# Fitting a helical minibinder to ATP synthase subunit delta

How can a small protein cover a surface that mixes oily side chains with charged ones? Nonpolar groups favor burial, while carboxylates give up their water only at a cost. This site on ATP synthase subunit delta from Gammaproteobacteria presents both, spread across helices and loops, to a 63-residue minibinder with two helices.

Target sequence: MNKLLEVYSKGLYDSLRNESITSVVEHFQHISNDASVGELTDLFKNKTVQKEEKLKAAIALVDGDSDLEAFMKTLGNNGRLDLLPAIFSFFVDYASRRQNNVPVKVTVNEEPNEEIKNKVSLFVTQKMGHKTPIKYEINKAMLGGVVLKYKDNEIDLSVDNKLDGLNSVLTN

Starting binder sequence: SERRRWKRLVLRIARRVAEKLFERRLSALLESGGSDEEIEELVEAFMARMEELREEMEEVDRE

Co-folded model of the target and the binder:
Amino acid sequence: MNKLLEVYSKGLYDSLRNESITSVVEHFQHISNDASVGELTDLFKNKTVQKEEKLKAAIALVDGDSDLEAFMKTLGNNGRLDLLPAIFSFFVDYASRRQNNVPVKVTVNEEPNEEIKNKVSLFVTQKMGHKTPIKYEINKAMLGGVVLKYKDNEIDLSVDNKLDGLNSVLTN
Amino acid sequence: SERRRWKRLVLRIARRVAEKLFERRLSALLESGGSDEEIEELVEAFMARMEELREEMEEVDRE
Repeated sequence: MNKLLEVYSKGLYDSLRNESITSVVEHFQHISNDASVGELTDLFKNKTVQKEEKLKAAIALVDGDSDLEAFMKTLGNNGRLDLLPAIFSFFVDYASRRQNNVPVKVTVNEEPNEEIKNKVSLFVTQKMGHKTPIKYEINKAMLGGVVLKYKDNEIDLSVDNKLDGLNSVLTN
Repeated sequence: SERRRWKRLVLRIARRVAEKLFERRLSALLESGGSDEEIEELVEAFMARMEELREEMEEVDRE
């Protein structure tokens, strides 16, 4: 069950633009928190309710969002609209985990050795509050140091070959 | 009928969700300093959605 919920949640997440993810999470959260969600679950799990009626209900819940309507049609085509109430809450958690796994891009002037990789990893973990993937990029035009980018944020230590910010975190 | 009961259930949930989304989005827009045009567009979209849901509920009641 959780594996299948993850497959559908990953598919939805990957189909959404980054700026839409927060909106979809809010939408799904409000549906899953609605006082009548138990009755909604009964509807989607009721085998006597026609697939076409389940699909109409799913689309009505998300009307005005073409990405979500397409997702509902995919569930319908696969005969898995019965999973939809569980997907509402599962996707909220899934999206939160995915947002925490967006990698930090680290630009260096040459291939980092293991000592540098370890220091960068510790700095990133301390800064983020959790373990975060790192992607290294090499820019041979840099004189030295590192540039760290995460989403819309940048920390430019390119004139600081000692990674002084990382040293204060790592030597404590 | 049971079919009408399910349709009403779904429309009530959709209405409540639209209201909560509007409240959250309006609050966020005001906090970020959104323009009068952005606020008006959000309100118009919300009002259009609420009217659509009201009309759908009336249609269910006539069935």

All structures and outcomes here are computed predictions rather than laboratory measurements. Each trial is compared with the baseline, the best design up to that point. Mutations always belong to the binder, and target residues are identified as such.

## Around the rim of the site

Q: Does R24S weaken the interaction between the binder and the target?

A: No, the predicted interaction tightens, and R24S enters the baseline. On binder helix 1, R24 forms a salt bridge with target E26, whereas serine only grazes target E26 and H30. The contacts do not explain the gain, though an exposed salt bridge may repay little of the cost of immobilizing a long side chain.

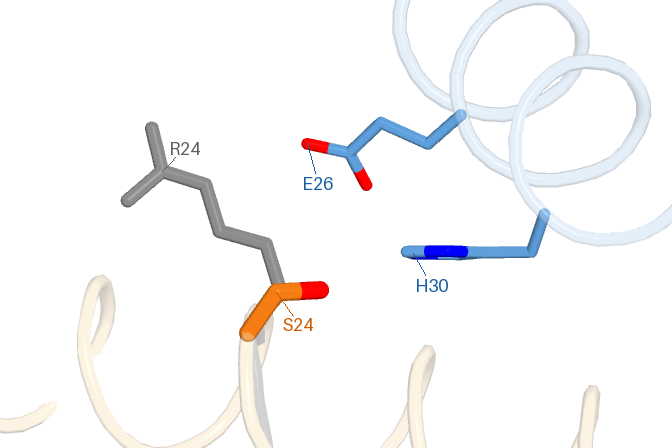
R24S beside target E26 and H30, with the old side chain gray, the new one orange and target residues blue. Only one of the repeated predictions is pictured each time, with dashes for its possible hydrogen bonds; the text counts only contacts that most of the models share.

Q: Does E52Q do anything to binding at all?

A: Not really, it is predicted to be neutral, so the baseline stands. E52, on binder helix 2, holds a negative charge near target D63. Glutamine removes that charge but finds no lasting partner, suggesting that the repulsion costs little.

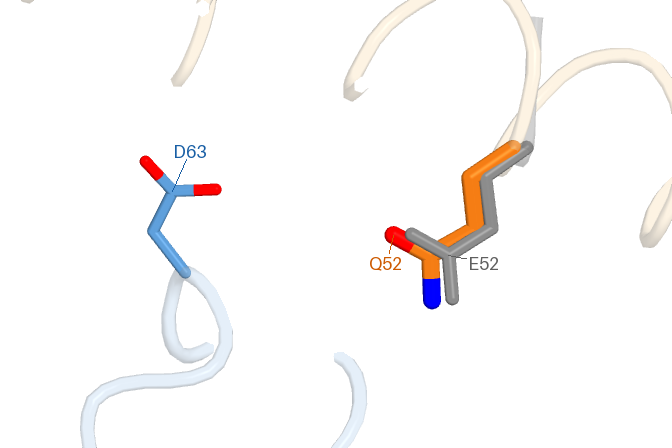
E52Q near target D63.

Q: True or false: L9E+R25K would boost the binder's affinity for the target.

A: False; predicted affinity falls sharply, and the pair is dropped. On helix 1, L9 rests against target E39. Glutamate keeps that contact and adds a hydrogen bond to target S36, but puts like charges together. Meanwhile, lysine loses the hydrogen bond from R25 to target S23. Either mutation could be responsible.

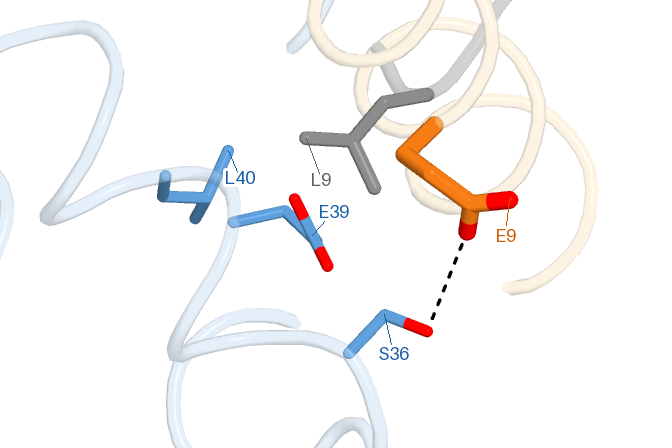
L9E with target S36, E39 and L40.

## The middle of helix 1

Q: Does I13V render the binder less effective at binding the target?

A: No; it is modelled as about equally effective, and the baseline keeps I13. Isoleucine touches target D34, S36, L40 and L61. Valine, one carbon smaller, retains all but S36, while binder L9 gains contact with target L40. Either branched side chain seems able to cover the target leucines.

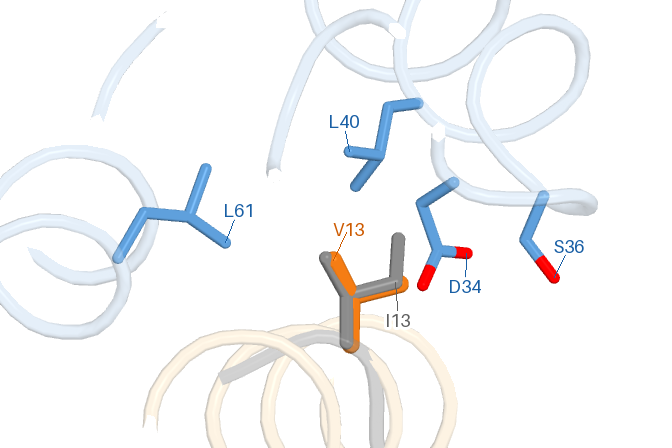
I13V among target D34, S36, L40 and L61.

Q: I need a binder at least as good as the baseline. Does E2H+A14G clear that bar?

A: No, it is predicted to fall far short. E2 brushes target N46, and A14 brushes target A60 and L61; neither replacement holds a contact. Such small losses hardly explain the result. Glycine's flexibility may destabilize helix 1, but its effect cannot be separated from that of E2H.

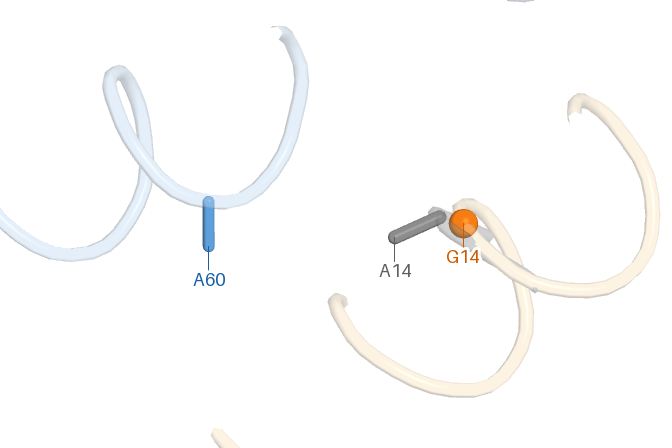
A14G opposite target A60.

Q: For R16Q, in which direction does binding change, if at all?

A: Downward: computed binding deteriorates greatly, so R16 stays. Arginine forms a salt bridge with target D34 and a hydrogen bond to target S36, while the shorter, neutral glutamine scarcely reaches D34. Binder I13 also loses touch with target S36. Binder R12 takes over the arginine's interactions, yet apparently cannot substitute for it.

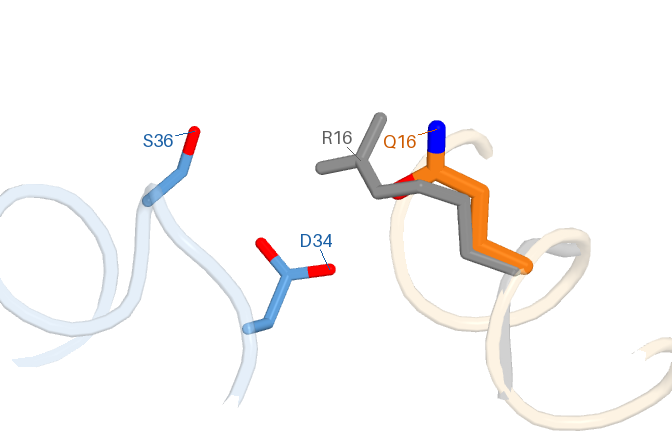
R16Q beside target D34 and S36.

## Along helix 2

Q: Does E52M weaken the interaction between the binder and the target?

A: No, the predicted interaction is essentially unaffected, and the baseline holds. Methionine removes the negative charge near target D63, but its nonpolar chain settles against nothing on the target.

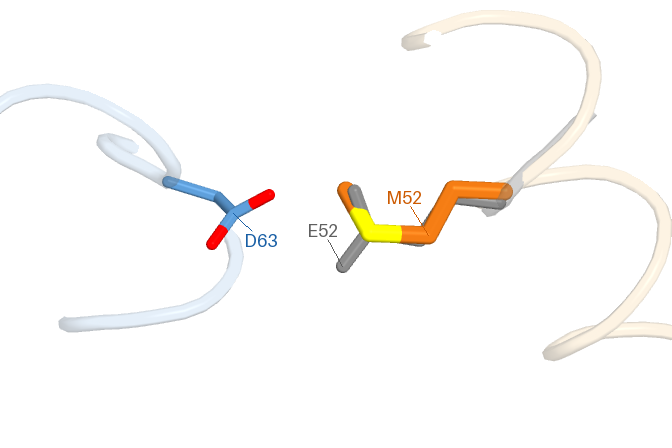
E52M near target D63.

Q: Does E44R+E52Q do anything to binding at all?

A: Not really, the pair is computed to be neutral and is not kept. Position 44 has no persistent target contact with either charge. Q52 this time replaces the like-charge pairing with a hydrogen bond to target D63, which may simply trade one made to water.

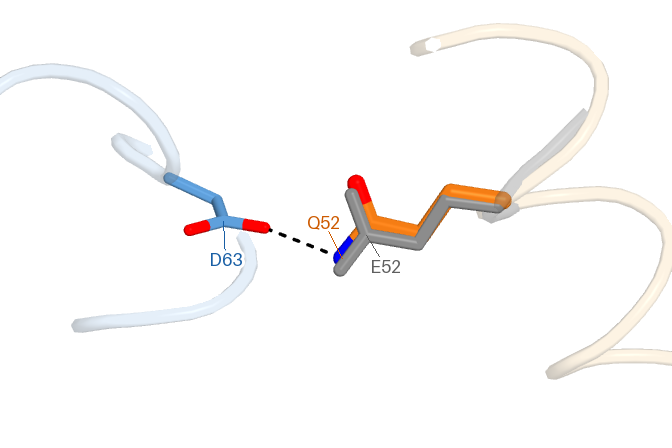
E52Q and target D63, with the old binder laid onto the new pose.

Q: True or false: E52Y would boost the binder's affinity for the target.

A: False; predicted affinity stays level, and E52 remains. Tyrosine also removes the charge beside target D63, but its ring finds no stable resting place on the target. Acidic, amide and bulky side chains all appear acceptable here.

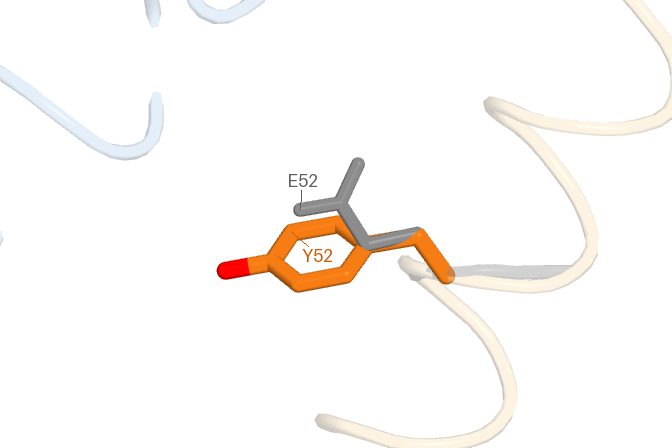
E52Y, with the old binder laid onto the new pose and no target residue close enough to draw.

## Across the binding face

Q: Does K20F render the binder less effective at binding the target?

A: Yes, far less effective in the prediction, so K20 stays. This helix 1 lysine lies against target H30, and phenylalanine touches both target E26 and H30. Its neighbors rearrange: binder V17 trades target H30 for H27, L21 reaches target D63, and S24 hydrogen-bonds to target E26. However, I13 loses target D34, and R16 loses its hydrogen bond to target S36. The ring may shift the helix out of a better fit.

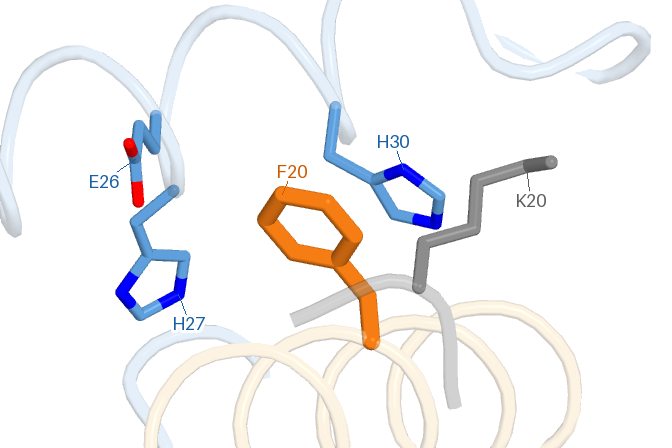
K20F with target E26, H27 and H30.

Q: I need a binder at least as good as the baseline. Does V10F+E52R clear that bar?

A: No, its predicted binding falls well short. V10, on helix 1, nestles against target A57 and L61; the larger phenylalanine touches target L43 and A57 instead. R52 turns the repulsion with target D63 into a salt bridge, and binder S24 gains a hydrogen bond to target E26. Given the tolerance of position 52, the ring is the likelier cause, although neither mutation is tested alone.

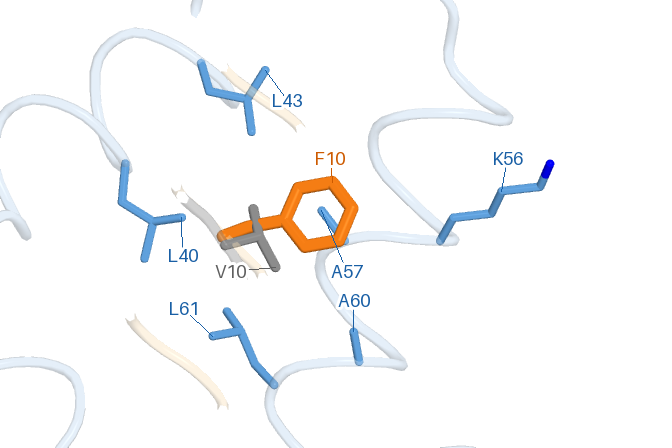
V10F among target L40, L43, K56, A57, A60 and L61.

Q: For W6R+E56M, in which direction does binding change, if at all?

A: Upward: predicted binding improves, and both mutations join the baseline. Near the start of helix 1, W6 leans on target D42 and L43. Arginine keeps target L43, reaches target V49 and forms a salt bridge with target E53. Its hydrocarbon stem and charged tip plausibly suit this mixed patch. Position 56, on helix 2, has no lasting target contact before or after, but this trial alone cannot divide the credit.

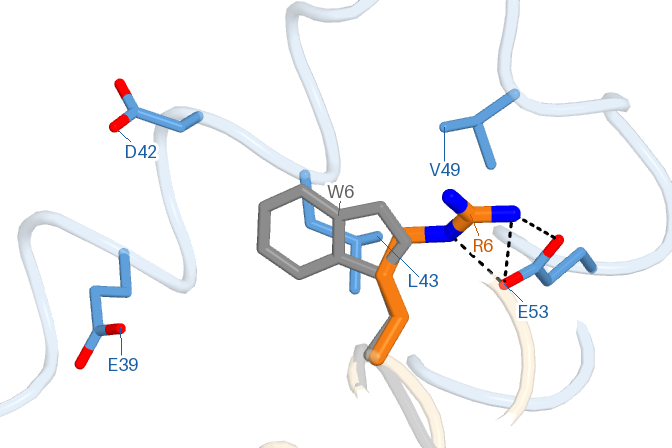
W6R with target E39, D42, L43, V49 and E53.

Q: Does A14K+K20E weaken the interaction between the binder and the target?

A: Yes, it greatly weakens the modelled interaction and is discarded. Where alanine hardly makes contact, K14 lies against target A60 and L61, hydrogen-bonds to the A60 backbone and pairs with target D63. Binder R49 loses its own bond to that backbone and its packing against D63, so lysine may be displacing it. E20 still touches target H30, as K20 does, but brings negative charge to an acidic surface. Binder R25 also loses its bond to target S23. Both mutations may contribute.

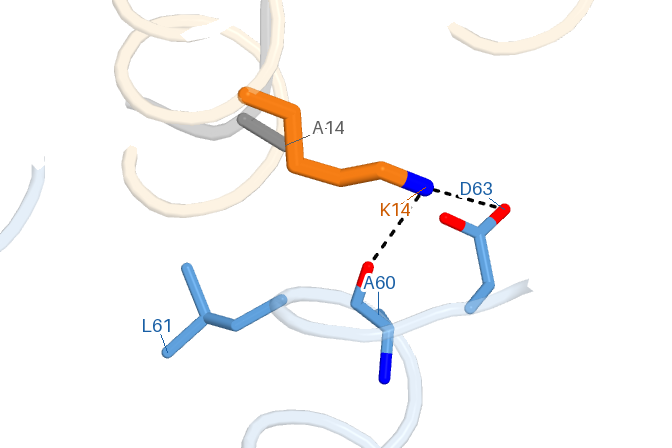
A14K beside target A60, L61 and D63.

Q: Does R16F do anything to binding at all?

A: Yes, it is predicted to weaken binding severely, and R16 stays. The variant cannot be placed reliably on the target, so its contacts are unknown. Phenylalanine can supply neither the salt bridge to target D34 nor the hydrogen bond to target S36. Together with R16Q, this suggests a need for a positively charged hydrogen-bond donor.

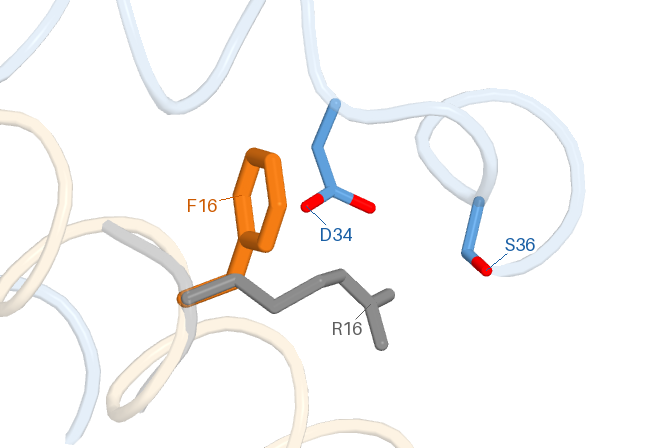
R16F near target D34 and S36, with the variant laid onto the earlier design's pose.

## The flanks of the interface and the binder's tail

Q: True or false: S24Y would boost the binder's affinity for the target.

A: False; predicted affinity goes down, and S24 remains. Tyrosine presses against target E26, which serine only skims, and binder R25 loses the salt bridge it makes with E26 in the baseline. Since serine outperforms both arginine and tyrosine, a small residue here may leave room for R25.

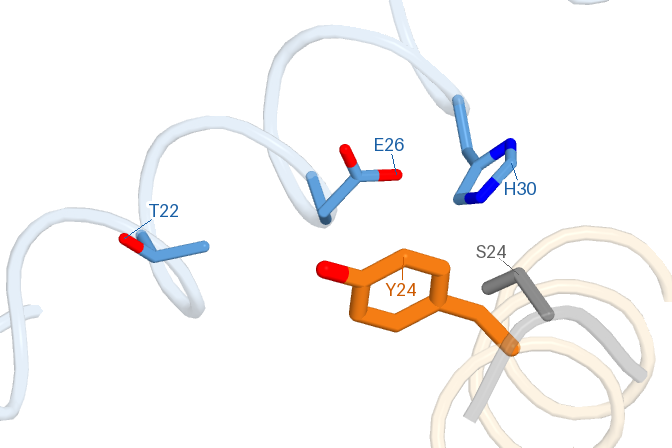
S24Y with target T22, E26 and H30.

Q: Does R6W render the binder less effective at binding the target?

A: Yes, it is computed to be less effective, so R6 stays. Tryptophan contacts target E39 and L43, giving up target V49 and the salt bridge to target E53. Because M56 is still present, this reversal isolates position 6 and supports crediting arginine for the earlier gain.

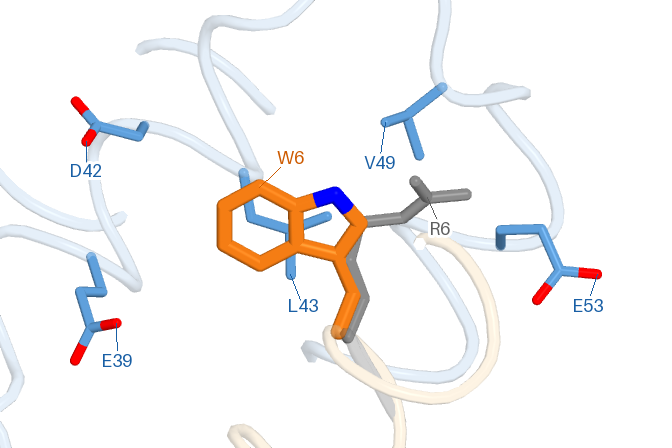
R6W with target E39, D42, L43, V49 and E53.

Q: I need a binder at least as good as the baseline. Does L21V+R49Q clear that bar?

A: No, it is expected to fall short. On helix 1, L21 spans target E26, H27 and H30, while the shorter valine reaches only H27. On helix 2, glutamine gives up R49's hydrogen bond to the target A60 backbone and its salt bridge with target D63, which it just grazes. Binder S24 gains a hydrogen bond to target H30, apparently without compensating. Either shortening could matter.

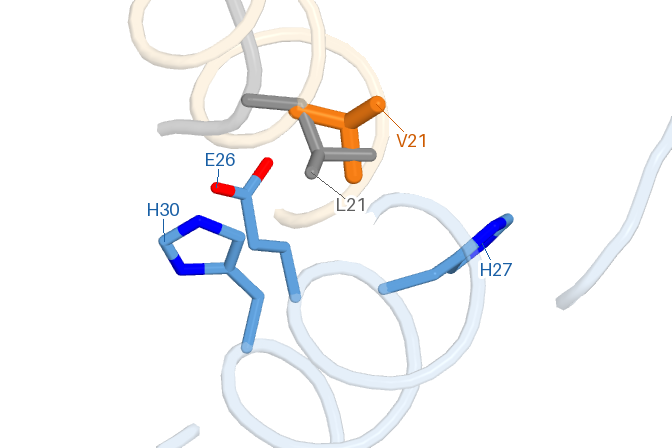
L21V beside target E26, H27 and H30.

Q: For E63Q, in which direction does binding change, if at all?

A: No directional change is predicted, and the baseline stands. Binder position 63 sits in the terminal loop, where neither glutamate nor glutamine steadily engages the target.

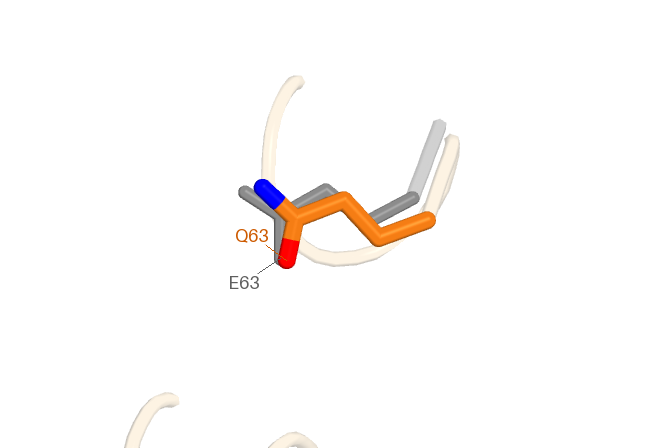
E63Q, with no target residue close enough to draw.

Q: Does R6F+V17M weaken the interaction between the binder and the target?

A: Yes, the predicted interaction weakens greatly, and neither helix 1 mutation is kept. F6 touches target L43, F44, V49 and A57 but lacks arginine's salt bridge to target E53. M17 keeps valine's contact with target I31 and swaps target H30 for L61. Binder R3, L9 and S24 gain contacts with target E53, L40 and E26, respectively. The lost charge pairing fits the R6W result, though extra bulk at position 17 may also hurt.

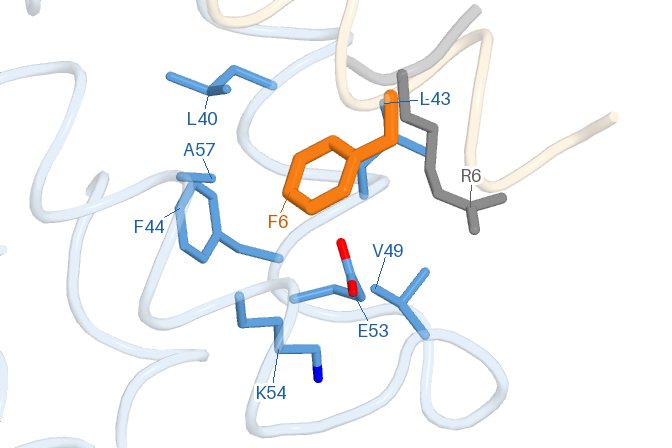
R6F among target L40, L43, F44, V49, E53, K54 and A57.

## What this target wants from a binder

The best design overall carries W6R+R24S+E56M. It is predicted to bind far better than the starting design, and its interface is modelled with confidence.

Final binder sequence: SERRRRKRLVLRIARRVAEKLFESRLSALLESGGSDEEIEELVEAFMARMEELREMMEEVDRE

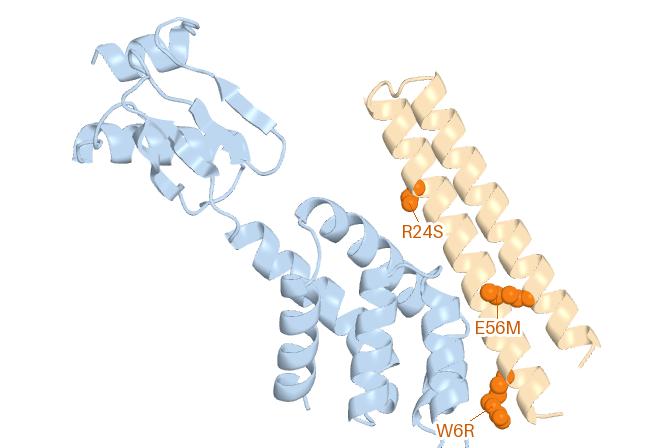
The final complex, with the target pale blue, the binder pale orange and side chains that differ from the start as orange spheres.

The predictions favor a helix with aliphatic side chains at binder positions 9, 10, 13, 17 and 21. V10, I13 and V17 cover the nonpolar target residues I31, L40, A57 and L61, with valine also acceptable at 13, while K20 and L21 lie against target H30.

Around this strip, they favor arginines facing target acids. The clearest evidence is for R6 with target E53 and R16 with target D34 and S36. Binder R5, R25 and R49 pair with target E39, E26 and D63, respectively, although their individual contributions are not isolated. Small serine is preferred at 24, while the mutations at 44, 52 and 63 bring no predicted benefit.

The predictions disfavor aromatic replacements at 6, 16, 20 and 24. Paired mutations also cast suspicion on acids at 9 and 20, greater bulk at 10 and 17, and glycine or lysine at 14. Above all, they favor preserving the existing fit, since added contacts often accompany poorer predicted binding when established ones are lost.